# Editing a minibinder against an archaeal molybdopterin synthase small subunit

The target is the small subunit of molybdopterin synthase from Archaea.

Target sequence: MYQTSWIVLLNMQYTQIAMVGVKIKLFANLREIAGVSELELEGENIQEILDILQNDHPQIQELIYDDDRGKKEIRAYINILINGNNIQHLEGSDTVLNEGDEIAIFPPVSGG

Starting binder: MTFEEFKKYSKEDQEGFFKYLASIYDKGIVPPKNKELVREILIHVADGKPEEPLKRFLKIMNENQ

The predicted pose of the binder on its target:
């Protein structure tokens, strides 16, 4: 069963394989709310990056997600790019990140 | 986002986007299908005329295919 080495191996494998360092460029209202135009985060996919951003700045949640309770989907008018490629052309919020990826996030402007 | 929507962004945000494109191009991480278009944008930004290639890039970014 579980021993200290088993849990350490699971955590090491998970964090070493899944968590990568990425640069985030924030635009418009996102930049204003965050107080910075860019930052570096670690995460395994887009969803995790978005979770970190909204945990640090809850006001970001309403810019990124529909406000339907129990159903959180990225707003149709938001643009999230990984290295210049829109995540809509990838796996959406499940898109896996690679070390050194550069993500740009554009919130809705004047209602899309 | 459309080019008209992009033009509504502040000059700081517009410049920030071009800097973003320059960074990913210099790092060689732009997906191959977009690499030439990004290069074209960056060349025309230097000439103060990025409008046409930028419109094409934004159209691709908005398409679901």

All structures and outcomes here are computed predictions, and none has been tested at the bench.

## Round 1: N34Y

The binder's N34, in helix 3, only grazed the target's G84 and N85. In the N34Y variant, the predicted hold on the target was stronger. The tyrosine packed against both loop residues and hydrogen-bonded to N85, probably because its longer side chain closed a gap that asparagine could not. This became the running best.

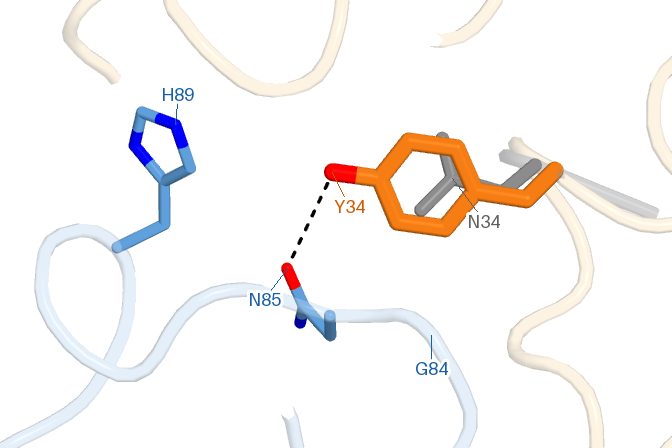
N34Y near the target's G84, N85 and H89, with the old side chain in gray, the new one in orange and target residues in blue. Here and below, any dashes link polar atoms that lie close in one sampled model; the text counts only contacts that most of the models share.

## Round 2: D13V

The binder's D13, in helix 2, packed against the target's F27 and A28, hydrogen-bonded to the A28 backbone and formed a salt bridge with R31. In the model, D13V appeared to compromise binding. Valine kept the packing and reached the target's F106, but its side chain could make neither polar interaction. The extra hydrophobic contact apparently did not cover that loss, and the edit was dropped.

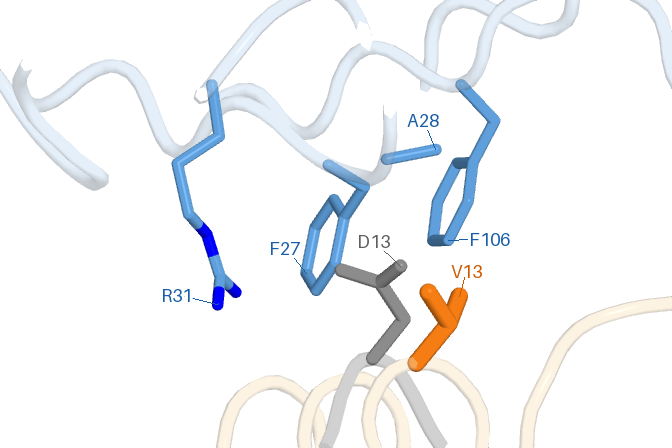
D13V with the target's F27, A28, R31 and F106.

## Round 3: M61Q

The binder's M61, in helix 4, rested on the target's L81 and N86 and made a backbone hydrogen bond to H89. After M61Q, the binder was expected to bind much as before. Glutamine kept the H89 bond and swapped the packing for hydrogen bonds to the backbone of G84 and N86, seemingly an even trade. Methionine stayed.

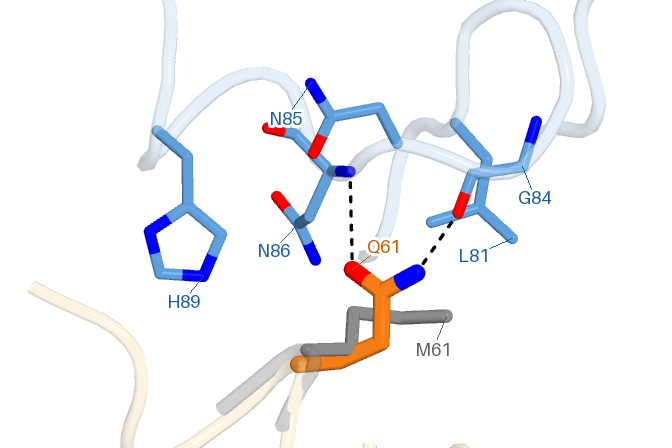
M61Q with the target's L81, G84, N85, N86 and H89.

## Round 4: I29F

The binder's I29, in the loop after helix 2, packed against the target's N83. With I29F, predicted binding went down. Phenylalanine still touched N83, but the binder's P31 lost its contact there, and the binder's K27 ended up near the like-charged K23 of the target. The larger ring may have nudged this region out of place, and it was not kept.

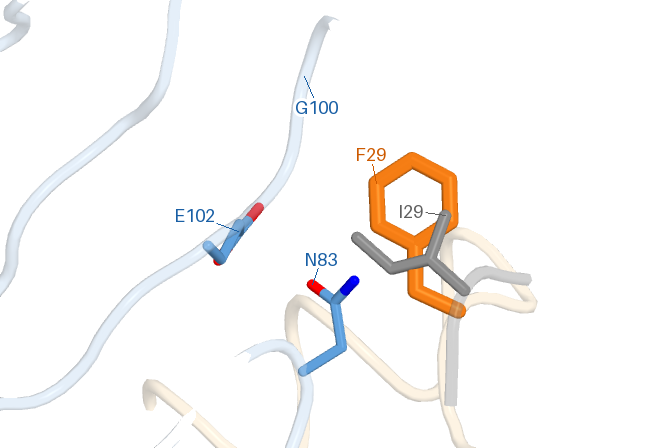
I29F with the target's N83, G100 and E102.

## Round 5: I24T/E63Q

The binder's I24, in helix 2, lay against the target's N83 and E102, while E63, in the tail, made a backbone hydrogen bond to H89. The sequence containing I24T/E63Q was predicted to bind about as tightly as the running best. Threonine, branched like isoleucine, kept the same packing partners, and Q63 had no lasting contact. The tail's bond seemed dispensable, but neither edit was carried forward.

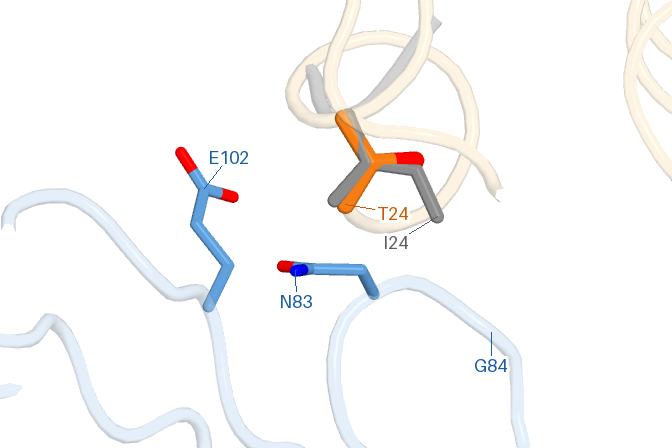
I24T with the target's N83, G84 and E102.

## Round 6: Y9I/V30Q

The binder's Y9, in the loop before helix 2, packed against the target's A28, F106 and V109 and hydrogen-bonded to the P107 backbone. The binder's V30 just brushed N83. In the Y9I/V30Q variant, the modelled hold was weaker.

I9 retained only the V109 contact, while Q30 stayed as marginal as valine had been. Losing tyrosine's ring and hydroxyl is the likelier cause, though the edits were not tested separately. Both were discarded.

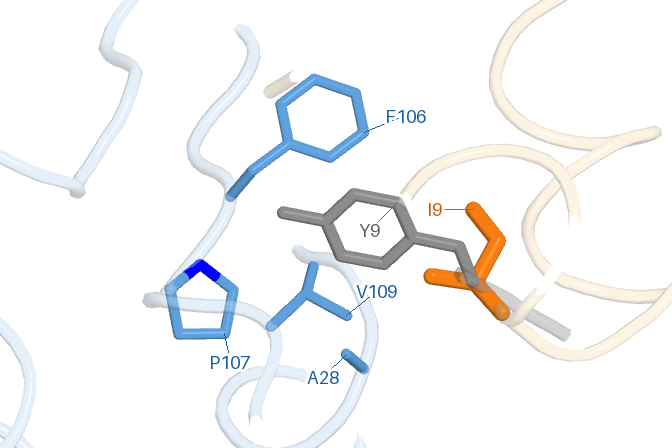
Y9I with the target's A28, F106, P107 and V109.

## Round 7: E12L

The binder's E12, in helix 2, formed a salt bridge with the target's R31. E12L appeared to compromise predicted binding severely. The binder could no longer be placed on the target with confidence, so there were no new contacts to interpret. A branched hydrophobic side chain may suit this charged spot poorly, but that does not establish that the salt bridge itself was essential. The edit was dropped.

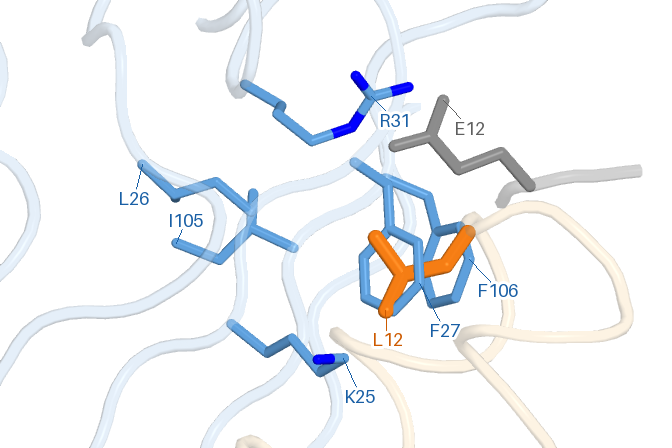
E12L laid onto the earlier design's pose, with target residues including K25, F27, R31 and F106.

## Round 8: E12R/K19E

The binder's E12 was still paired with the target's R31, and K19, further along helix 2, had no consistent partner. After E12R/K19E, the binder was predicted to bind more tightly.

E19 formed a salt bridge with the target's K25. R12 packed against R31, although this put two positive charges close together. The new bridge is a plausible source of the gain, but neither edit was tried alone. The result did show that the design could do without a salt bridge at position 12. Both edits joined N34Y in the running best.

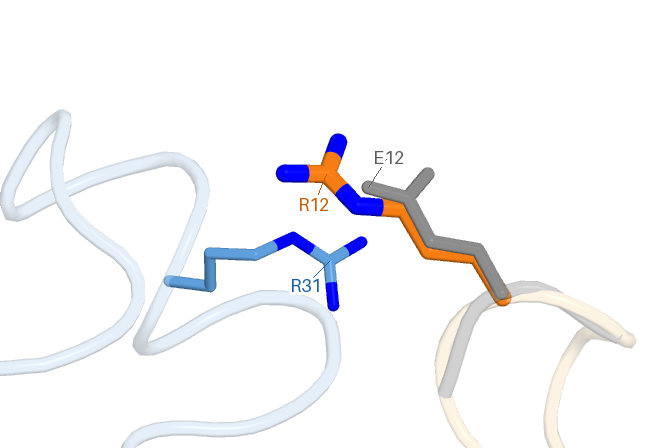
E12R beside the target's R31.

## Round 9: E52A

The binder's E52, in helix 4, had no regular contact with the target. With E52A, predicted binding stayed put. Alanine made no contact either, as expected for a position away from the interface, and the running best kept its glutamate.

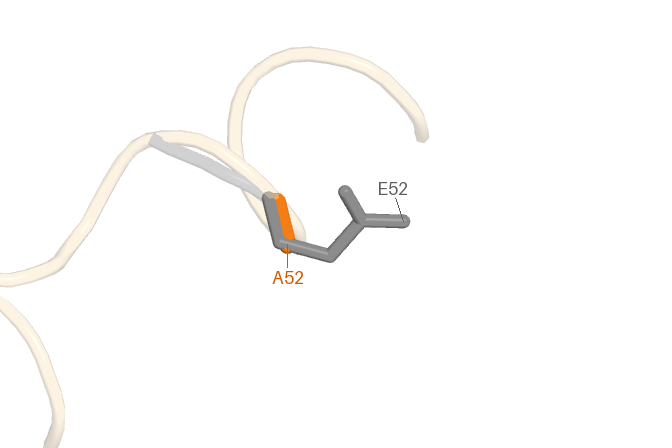
E52A, with no target residue close enough to be drawn.

## Round 10: D47Q

The binder's D47, in helix 3, also lay clear of the target. The sequence containing D47Q bound with essentially unchanged tightness in the model. Glutamine found no partner, so the lost charge was presumably too distant to matter. The edit was not adopted.

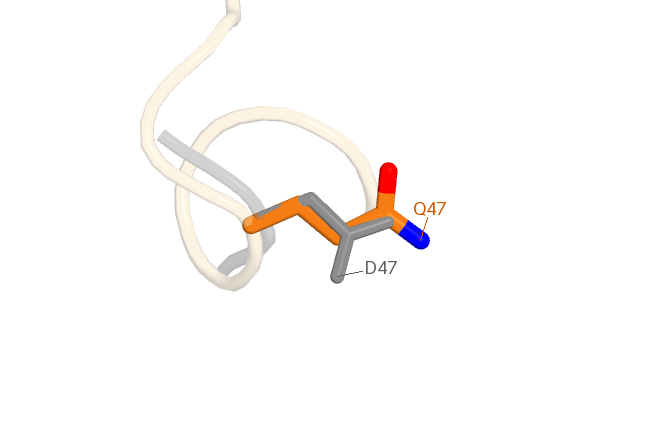
D47Q, with no target residue near enough to show.

## Round 11: I60A/M61L

In helix 4, the binder's I60 lightly touched the target's H89, and M61 packed against L81 and N86 while bonding to H89 through the backbone. In the I60A/M61L variant, the predicted hold was about the same. A60 lost its contact and L61 kept only the backbone bond, suggesting that side-chain packing here contributed little. The running best was unchanged.

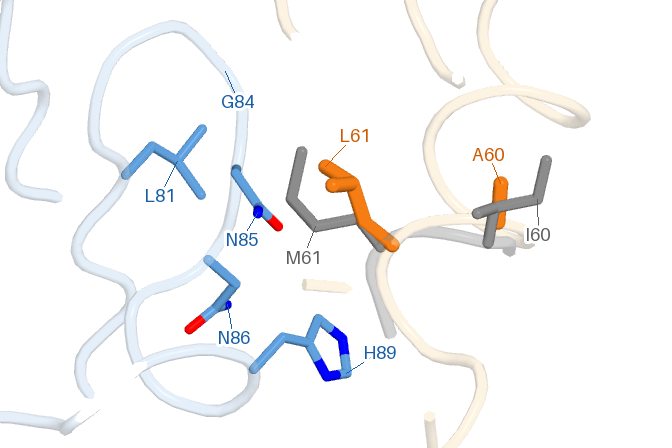
I60A/M61L with the target's L81, G84, N85, N86 and H89.

## Round 12: R12E/M61Y

This pair restored glutamate where the binder's R12 lay against the target's R31, and replaced M61 at its contact with L81, N86 and H89. In the prediction, R12E/M61Y appeared to compromise binding heavily.

E12 regained its salt bridge. Y61 packed along the target's G84, N85 and N86 and hydrogen-bonded to that loop's backbone, but no longer engaged L81 or H89. Elsewhere, the binder's M1, D13 and F17 lost packing on N79, A28 and L81, respectively. Since earlier designs had accommodated E12, the bulky tyrosine may have shifted the binder, although the reversal at position 12 could also have contributed. Neither edit was kept.

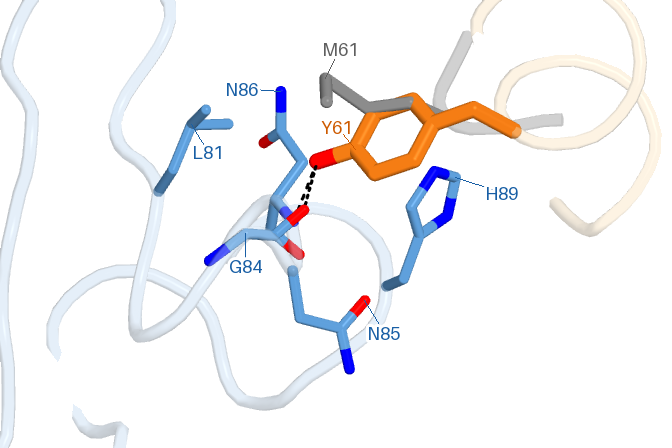
M61Y with the target's L81, G84, N85, N86 and H89.

## Round 13: D26K

The binder's D26, late in helix 2, had no stable partner on the target. After D26K, the binder was expected to bind as before. Lysine likewise stayed out of the interface, which probably explains why reversing the charge mattered so little. The binder's N64 picked up a backbone hydrogen bond to the target's H89 without evident benefit, and D26 was retained.

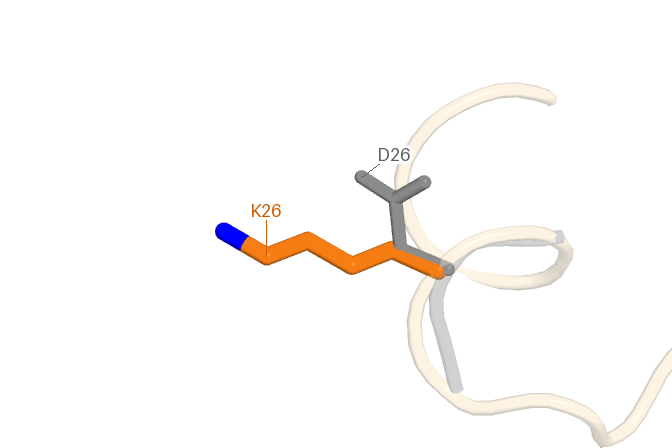
D26K, with no target residue within drawing range.

## Round 14: R12N/Y20R

The binder's R12 touched the target's R31. Y20, in the middle of helix 2, packed against E102, I103 and A104 and hydrogen-bonded to the backbone of N83, G84 and E102. With R12N/Y20R, predicted binding went down sharply.

The model gave no reliable placement for the binder. Flexible, charged arginine would struggle to reproduce the fit of tyrosine's flat ring and hydroxyl, making Y20R a natural suspect. However, an edit at position 12 alone had already upset the pose in round 7, so R12N could not be cleared. Both were dropped.

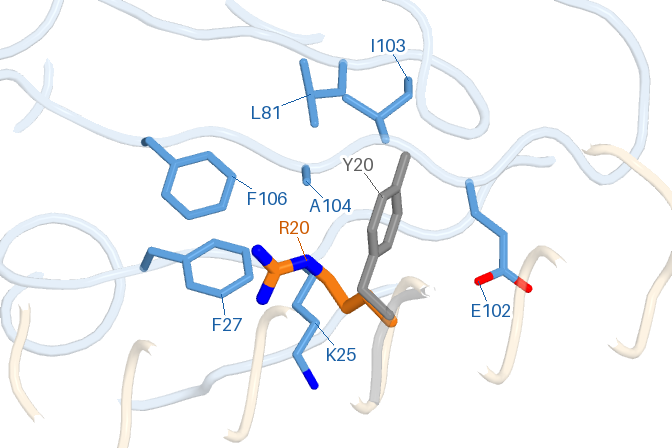
Y20R laid onto the earlier design's pose, with target residues including F27, L81, E102, I103 and A104.

## Round 15: N64R

The binder's N64, in the tail, rested against the target's H89. The sequence containing N64R was predicted to bind about as tightly as the running best. Arginine made no lasting contact, another hint that the tail added little. The edit was left out.

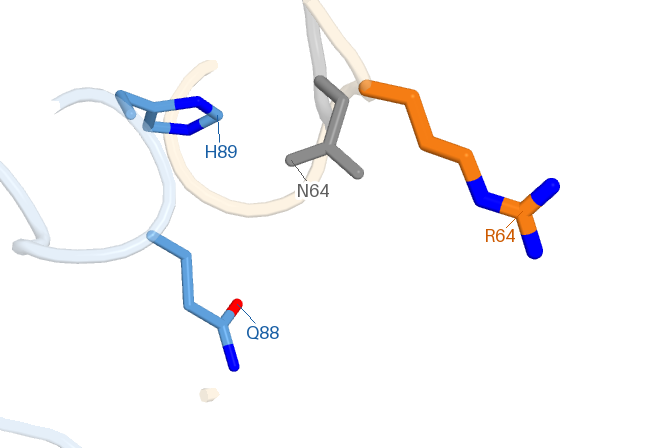
N64R near the target's Q88 and H89.

## Round 16: F57Y/M61L

The binder's F57, in helix 4, only skimmed the target's G84, while M61 contacted L81, N86 and H89. In the F57Y/M61L variant, the computed hold was essentially unchanged. Y57 hydrogen-bonded to the G84 backbone, and L61 packed against L81, N85 and N86 while keeping the H89 bond. The new hydrogen bond may have merely replaced one to water. Neither edit was carried forward.

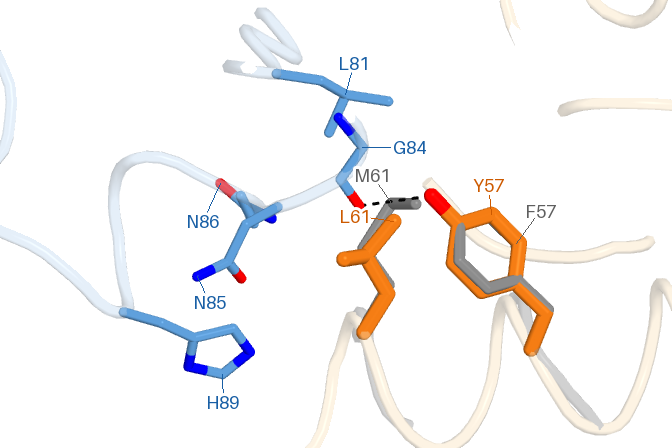
F57Y/M61L with the target's L81, G84, N85, N86 and H89.

## Round 17: G16D

The binder's G16, in helix 2, made only glancing contact with the target's K25 and F27. G16D appeared to be neutral for predicted binding. Aspartate packed against both but formed no salt bridge with K25, so the added contact may have been offset by the cost of partly burying a charge. Glycine stayed.

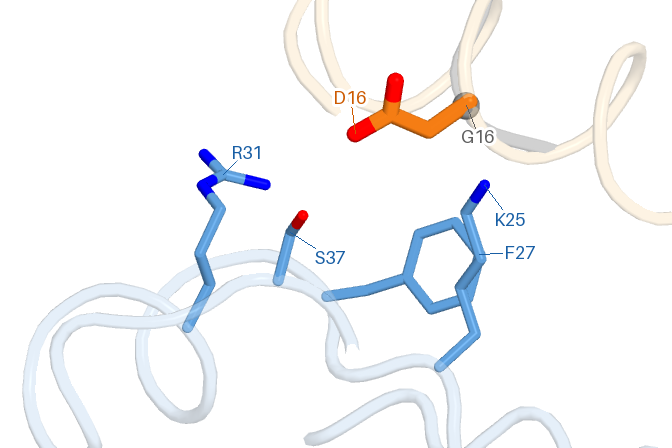
G16D with the target's K25, F27, R31 and S37.

## Round 18: K8L/D13Q

The binder's K8, in helix 1, packed against the target's V109. D13 sat on F27 and A28, with its hydrogen bond to the A28 backbone and its salt bridge to R31. After K8L/D13Q, the binder was expected to bind much more loosely.

L8 hardly reached V109. Q13 kept the hydrogen bond and packed against F27 and R31, but could not form the salt bridge. The binder's Y9 also lost its contacts with the target's A28 and P107. Together with D13V, this suggested a need for aspartate's charge, though K8L may have shared the blame. Both edits were discarded.

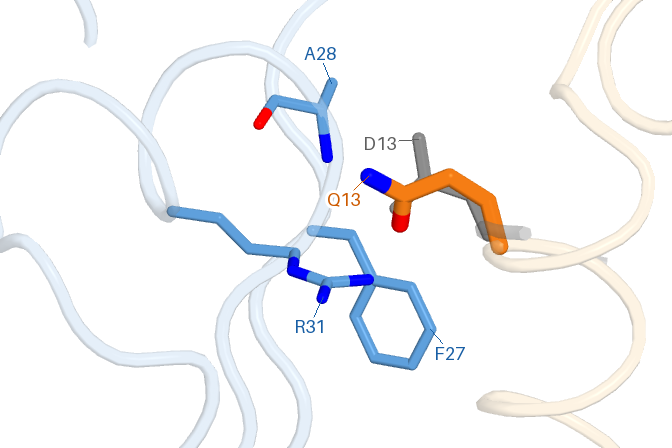
D13Q with the target's F27, A28 and R31.

## The best design and what the target wants

The best design overall came from round 8 and carried E12R/K19E/N34Y. It was predicted to bind more tightly than the starting binder, with a confidently modelled interface.

Final binder: MTFEEFKKYSKRDQEGFFEYLASIYDKGIVPPKYKELVREILIHVADGKPEEPLKRFLKIMNENQ

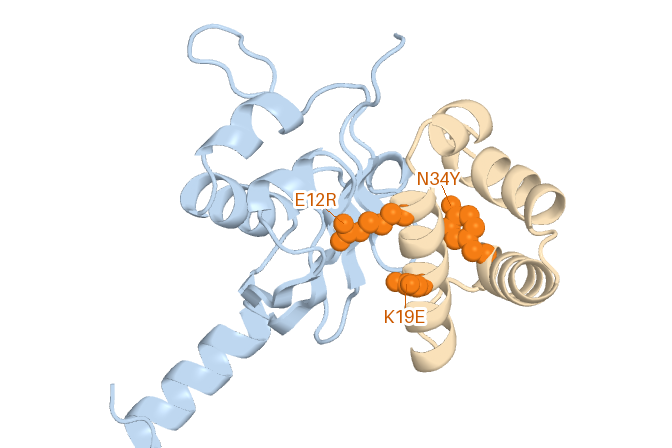
The final complex, with the target in pale blue, the binder in pale orange and side chains that differ from the start as orange spheres.

The predictions favor an interface carried by binder helix 2 and its flanking residues. They favor aspartate at 13 for the target's R31 and A28 backbone, and tyrosines at 9 and 20 for packing plus backbone hydrogen bonds, although those tyrosines were only changed in paired edits. The binder's F17 covered the target's F27, L81 and F106, and its S23 and K27 engaged E102, but these were never varied.

Tyrosine at binder position 34, reaching the target's G84 and N85, was the only edit to improve predicted binding on its own. Glutamate at 19, facing the target's K25, was favored together with arginine at 12. Position 12 seemed to need a long, charged side chain, with either sign accommodated.

The predictions argue against leucine at binder position 12, neutral replacements for D13 and phenylalanine at 29, and suggest caution with tyrosine at 61. Glutamine or leucine at 61, and the edits tried at 26, 47, 52 and in the tail, made little predicted difference.